User: The target is bacterial 6,7-dimethyl-8-ribityllumazine synthase: MTEQVTNSTETAGARIALVTASFNEPVTGLLLEGCRATLLEKGLRQSDLEEYRVPGAWELPLACQKLVNTGRYAAVIALGAVIRGETAHFDFISAECARGLQQVSLDSGVPVAFGVLTTENGEQAMDRADPARKNKGREVALAALAMVALNEEIADVS

The starting design is a 63-residue minibinder: GIEEVEKVMKKYIKELGPNFQSEILFELLEKDGFSEEEIEEVFRKNLKELQEIGLERFKNKKF

In silico complex, binder last:
Amino acid sequence: MTEQVTNSTETAGARIALVTASFNEPVTGLLLEGCRATLLEKGLRQSDLEEYRVPGAWELPLACQKLVNTGRYAAVIALGAVIRGETAHFDFISAECARGLQQVSLDSGVPVAFGVLTTENGEQAMDRADPARKNKGREVALAALAMVALNEEIADVS
Amino acid sequence: GIEEVEKVMKKYIKELGPNFQSEILFELLEKDGFSEEEIEEVFRKNLKELQEIGLERFKNKKF
Repeated sequence: MTEQVTNSTETAGARIALVTASFNEPVTGLLLEGCRATLLEKGLRQSDLEEYRVPGAWELPLACQKLVNTGRYAAVIALGAVIRGETAHFDFISAECARGLQQVSLDSGVPVAFGVLTTENGEQAMDRADPARKNKGREVALAALAMVALNEEIADVS
Repeated sequence: GIEEVEKVMKKYIKELGPNFQSEILFELLEKDGFSEEEIEEVFRKNLKELQEIGLERFKNKKF
């Protein structure tokens, strides 16, 4: 649909931040590849995408909060991986990350798309992240774009 | 207790320097024999501070 491409790439609110955790880099790198490719496919230009790195999933909520508070982004996409056995205290870290990201989105009204994998092992994480397989990065990119479109629709109603 | 976890945590934060990651910090505290509950409580108590340290050191990492 050419209408969605126009709405995504040419308005002041089209810019998207991608925040990727470096912990579990092989997995998170694949998430980023799938996410970026999907956004470009849907009509965003590379210049519409601003990419940031954080140490791990623990830091994603604060980084996203700082980014939404700039007012610069139509959405922020958080990409990370929490893998049982590789991330100490898996349940705690994943729960605090999810809670924090939701809080940032609710407090700011800016969509924060949740691209943080929580898996039982590295093979499962790679399978879900791989753009040639489950391509979860694509799913989170599409979710972000859907929320951007919804926010534009809601703004027109007022 | 909680005070001892915080003391050892501060030691590890200093030692890790630019290699600081909260997940690694958690692992180190667990290896020292602190209970999961004690470590989690300290992390919750210091949530934003630990996140800020992680972001600041990652940004200022030197190679």

How does it sit?

Reply: Its second and third helices form the interface. Binder F26, F43 and L47 cover an aromatic patch made of target W58, H89 and F92, while binder L55 and F58 lie around target V54. The structures and each variant's binding change are computed predictions, not measurements.

User: What happens with binder replacements K to E at position 31, N to R at 46, L to Q at 47 and F to K at 58?

Reply: They are predicted to destabilize the complex greatly, leaving no reliable pose. Positions 31 and 46 had no steady contacts, but L47 rested on target W58, and F58 on target S22, R53, V54 and P55. Losing that hydrophobic packing may be responsible, though no replacement is isolated. The start remains the current lead.

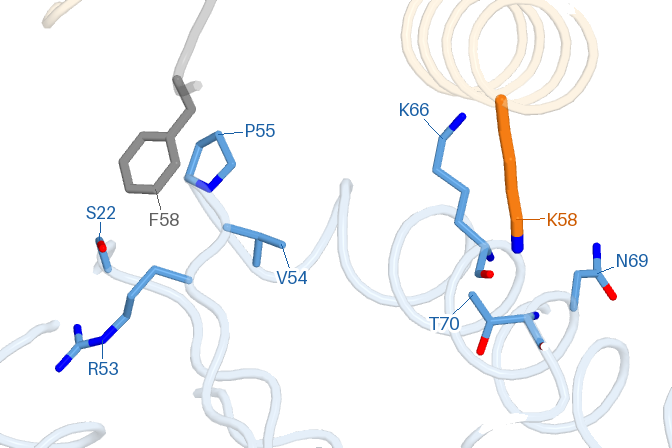
F to K at position 58, overlaid on the earlier pose near target V54 and P55, with the old side chain gray, the new orange and target residues blue. Only one of the repeated predictions is pictured each time, with dashes for its possible hydrogen bonds; a bond that most other predictions lack is treated as absent in the text.

User: And Q to Y at position 21 with L to F at 55?

Reply: This pair is predicted to destabilize the complex and is dropped. Y21 packs against target F23 and P55, which glutamine only grazed, but F55 loses leucine's contacts with target E59 and L62. The ring may fit that site poorly, although either replacement could be the cause.

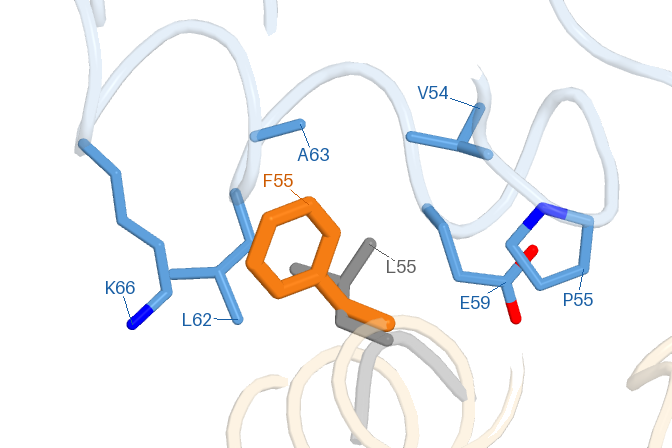
L to F at position 55, with target V54, E59, L62 and A63.

User: What about Q to K at position 21, F to Q at 43, R to D at 44 and Q to R at 51?

Reply: Strong destabilization is predicted, with no dependable placement, so the start stays. Q21 made little contact, but F43 covered target W58 and F92, R44 formed a salt bridge with target E96, and Q51 hydrogen-bonded to the target W58 backbone. Disturbing all three probably removes too much support.

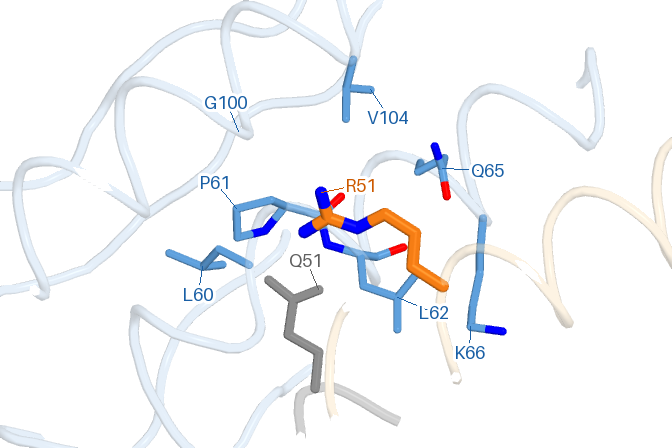
Q to R at position 51, overlaid on the earlier pose near target P61, L62 and Q65.

User: G to A at position 54, alone?

Reply: It is predicted to destabilize the complex and is set aside. Glycine skimmed target P55 and E59. Alanine sits against that E59, while binder F58 loses target S22. These small shifts do not clearly explain the result.

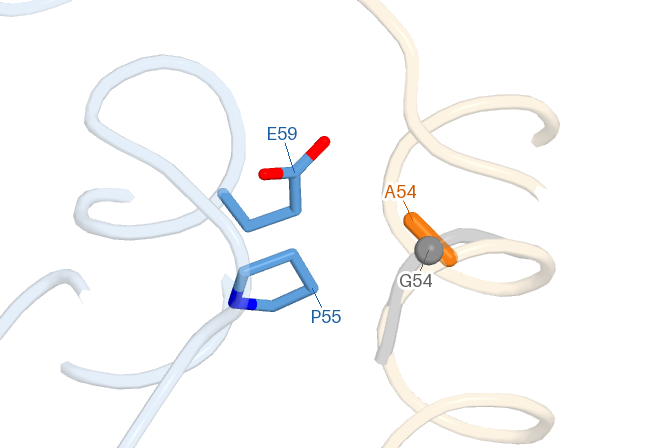
G to A at position 54, beside target P55 and E59.

User: How about E to I at position 30 and L to R at 47?

Reply: They are predicted to stabilize the complex, making this design the current lead. I30 gives up glutamate's contact with target H89. R47 still lies on target W58 and adds a salt bridge to target E96, despite the target's positive R99 nearby. Arginine's long stem and charged tip plausibly suit this spot, though its effect is not isolated.

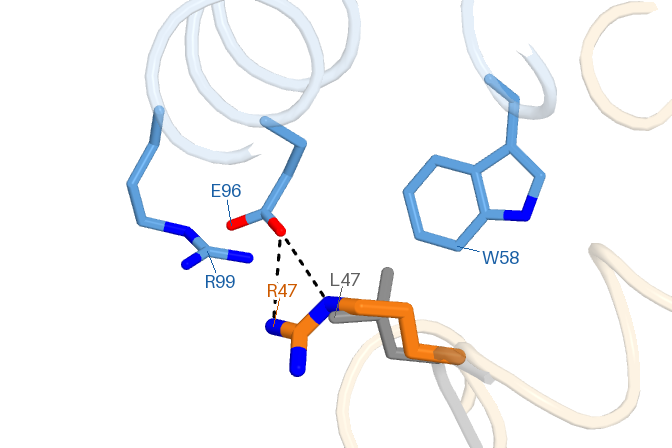
L to R at position 47, with target W58, E96 and R99.

User: E to Q at position 36?

Reply: This is predicted to stabilize the complex and is carried forward. In the current lead, E36 only brushed target H89, whereas Q36 rests against target A88. A neutral amide may settle against this loop more easily than a charge.

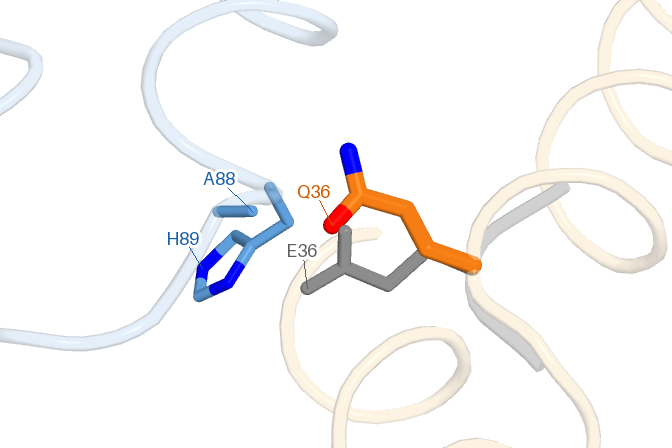
E to Q at position 36, near target A88 and H89.

User: What do E to D at position 27 and K to R at 48 do?

Reply: Together they are predicted to stabilize the complex, and both are kept. E27 hardly reached target H89, while the shorter D27 hydrogen-bonds to its side chain and to the backbone of target A88 and H89. R48 packs more fully on target L62, though near the target's like-charged K66. Binder Q21 and E23 also gain contacts, while Q36 loses its packing. The new hydrogen bonds may outweigh the costs.

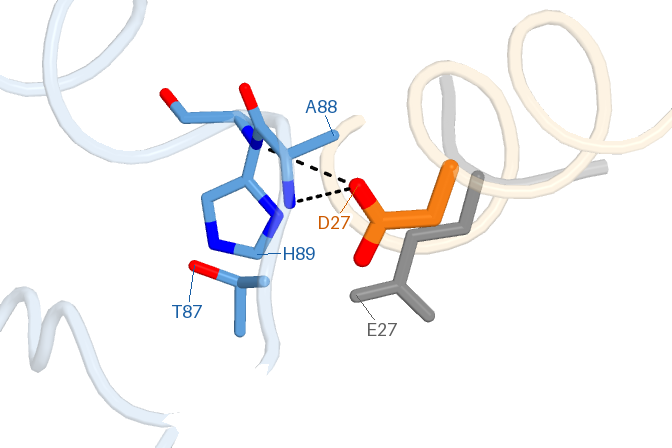
E to D at position 27, with target T87, A88 and H89.

User: S to G at position 22?

Reply: Predicted stability is essentially unchanged, so serine stays. Glycine loses the packing on target W58 but still hydrogen-bonds to target E59, through its backbone, suggesting that the side chain is dispensable.

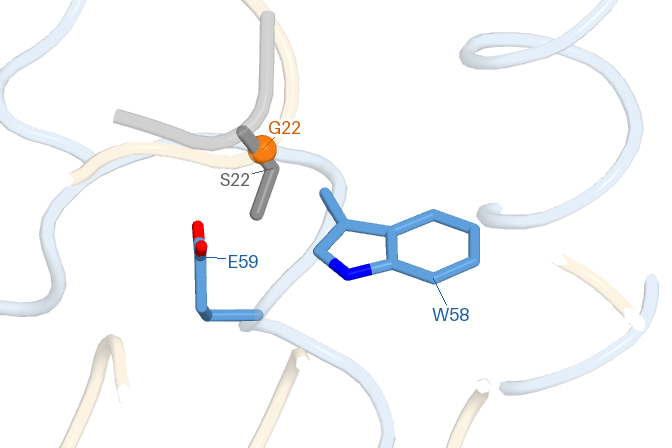
S to G at position 22, beside target W58 and E59.

User: Suppose F to L at position 20 and Q to N at 21 accompany S to G at 22 and G to A at 54?

Reply: The combination is predicted to stabilize the complex and becomes the current lead. L20 newly grazes target P55. N21 leans on that proline, giving up glutamine's hydrogen bond to it and contact with target F23. G22 and A54 meet target E59 as they did singly. Elsewhere, binder E23 gains a hydrogen bond to target H89 and no longer lies close to the target's negative E59, and binder I24 reaches target F23. Since G22 alone was neutral and A54 alone unfavorable, the benefit may come from the loop replacements or from the combination.

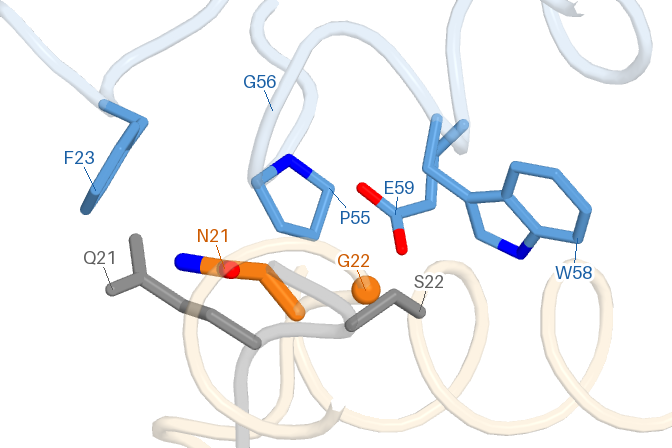
Q to N at position 21 and S to G at 22, with target F23, P55 and E59.

User: And E to D at position 23 with D to M at 27?

Reply: The prediction is a destabilized complex, so neither is kept. D23 still touches target F23 but loses target A57, H89 and I93. M27 touches target H89 without aspartate's hydrogen bond. Reach at 23 and polarity at 27 may both matter.

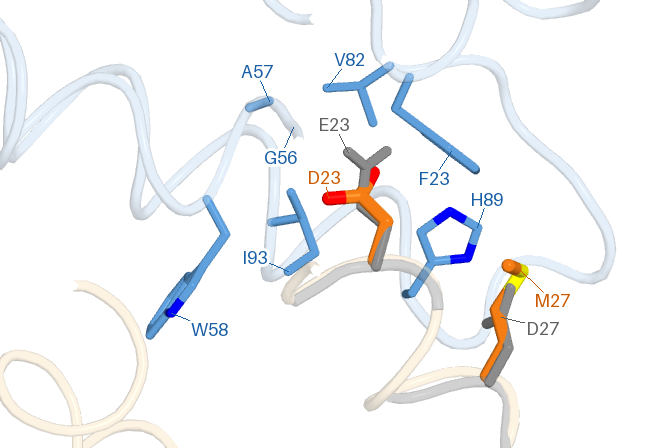
E to D at position 23 and D to M at 27, with target F23, A57, H89 and I93.

User: What of E to D at position 40, F to L at 43, R to M at 47 and F to I at 58?

Reply: These are predicted to destabilize the complex severely, and the current lead stands. No trustworthy pose emerges. The old residues covered target F92, W58 and the stretch around V54, and R47 paired with target E96. Smaller side chains and the lost charge probably weaken several anchors at once.

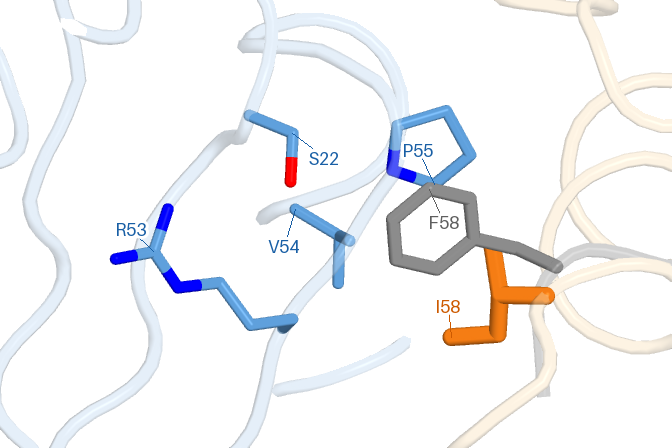
F to I at position 58, with target S22, R53, V54 and P55.

User: N to H at position 46 and L to I at 50?

Reply: The complex is predicted to be about as stable as before, and neither is adopted. Position 46 still has no steady contact, and either side chain at 50 only skims target W58.

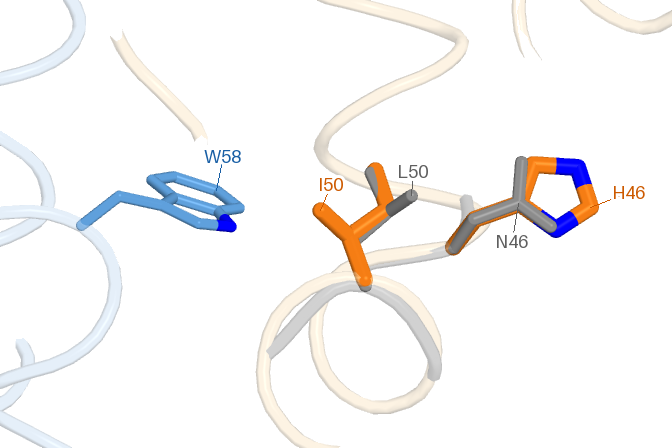
L to I at position 50 and N to H at 46, with target W58.

User: R to H at position 47 and F to Q at 58?

Reply: A large destabilization is predicted, so the pair is discarded. H47 keeps target W58 but loses the salt bridge to target E96. Q58 hydrogen-bonds to the target R53 backbone, yet packs only against target V54 and P55. That bond seems not to repay the lost charge pairing and aromatic surface.

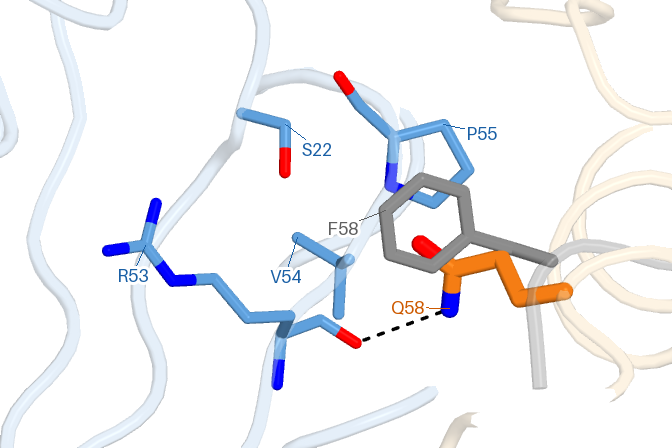
F to Q at position 58, with target S22, R53, V54 and P55.

User: How about N to F at position 21, E to F at 23, E to A at 40 and K to F at 59?

Reply: This design is predicted to destabilize the complex sharply and is dropped. F21 adds contact with target F23, A40 retains target F92, and F59 newly reaches target Y52 and R53. Phenylalanine at binder position 23 gains target V82 but loses glutamate's hydrogen bonds to target A57 and H89. Extra hydrophobic contact apparently cannot replace those polar links, though the replacements are not separated.

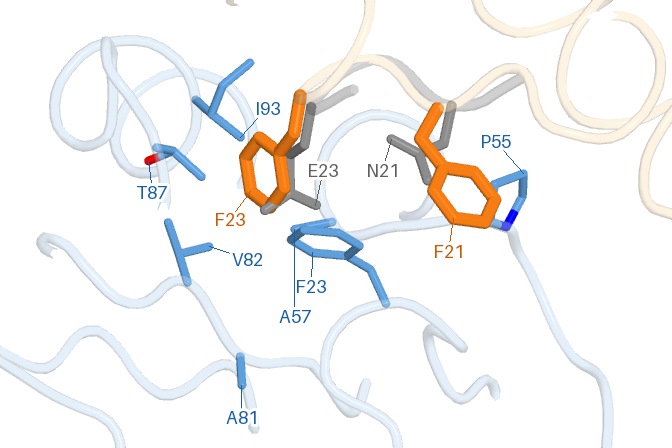
E to F at position 23 and N to F at 21, with target F23, P55, A57 and V82.

User: L to E at position 28?

Reply: No appreciable change in stability is predicted, and leucine stays. Neither residue makes steady contact with the target.

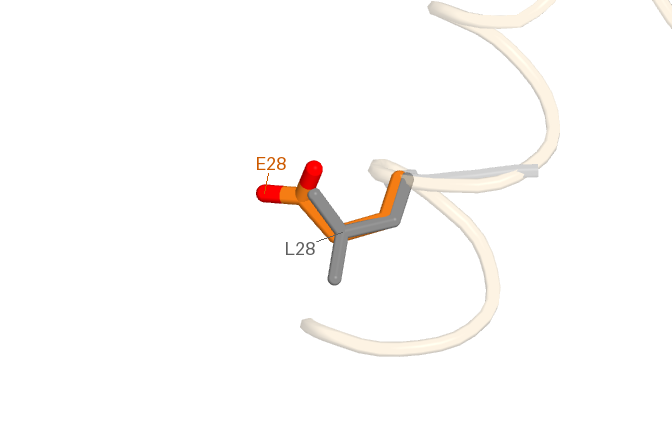
L to E at position 28, with no target residue close enough to draw.

User: V to A at position 8 and L to I at 55?

Reply: Predicted stability holds about level, so the current lead is retained. Position 8 has no steady target contact either way. I55 loses target V54 but keeps target E59, L62 and A63, which appears sufficient.

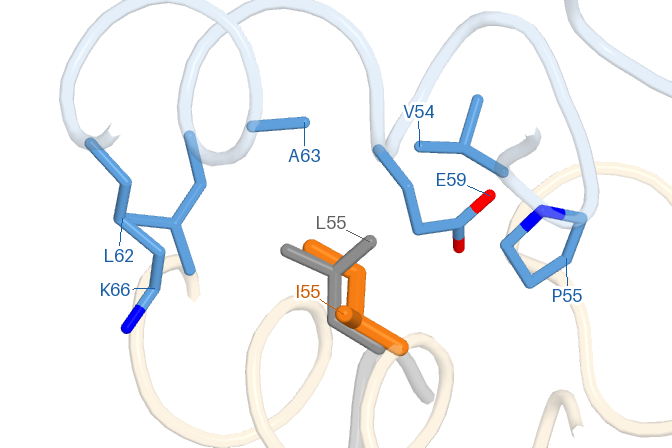
L to I at position 55, with target V54, E59, L62 and A63.

User: Which design is best overall?

Reply: The current lead, which is predicted to form a far more stable complex than the start: GIEEVEKVMKKYIKELGPNLNGEILFDLLIKDGFSQEEIEEVFRKNRRELQEIALERFKNKKF

It carries L20, N21, G22, D27, I30, Q36, R47, R48 and A54.

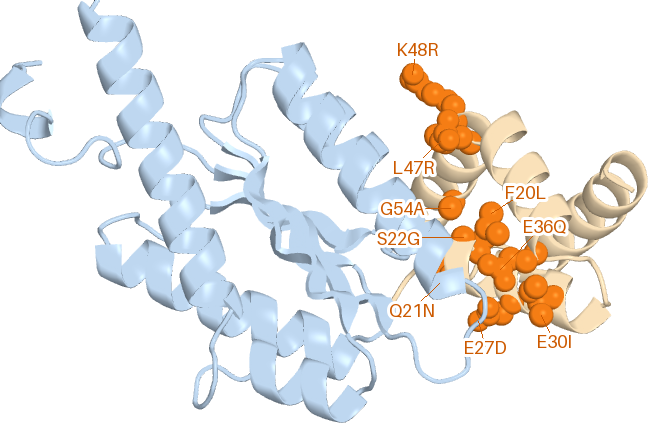
The final complex, with the target pale blue, the binder pale orange and side chains that differ from the start as orange spheres.

User: What does this target want from a binder?

Reply: The predictions favor hydrophobic anchors edged by well-placed polar groups. Binder F26 and F43 cover the target's aromatic patch, aromatic F58 lies along target R53 to P55, and leucine or isoleucine at 55 meets target L62 and A63. Around them, the favored design has E23 and D27 bonding to target H89, neutral Q36 beside target A88, Q51 bonding to the target W58 backbone, and R47 spanning target W58 and E96.

The predictions disfavor shrinking the aromatics at 43 and 58, removing the charge at 47, putting a ring at 55, or sacrificing the hydrogen bonds at 23 and 27. Those warnings come from grouped replacements, so each position's share remains an inference.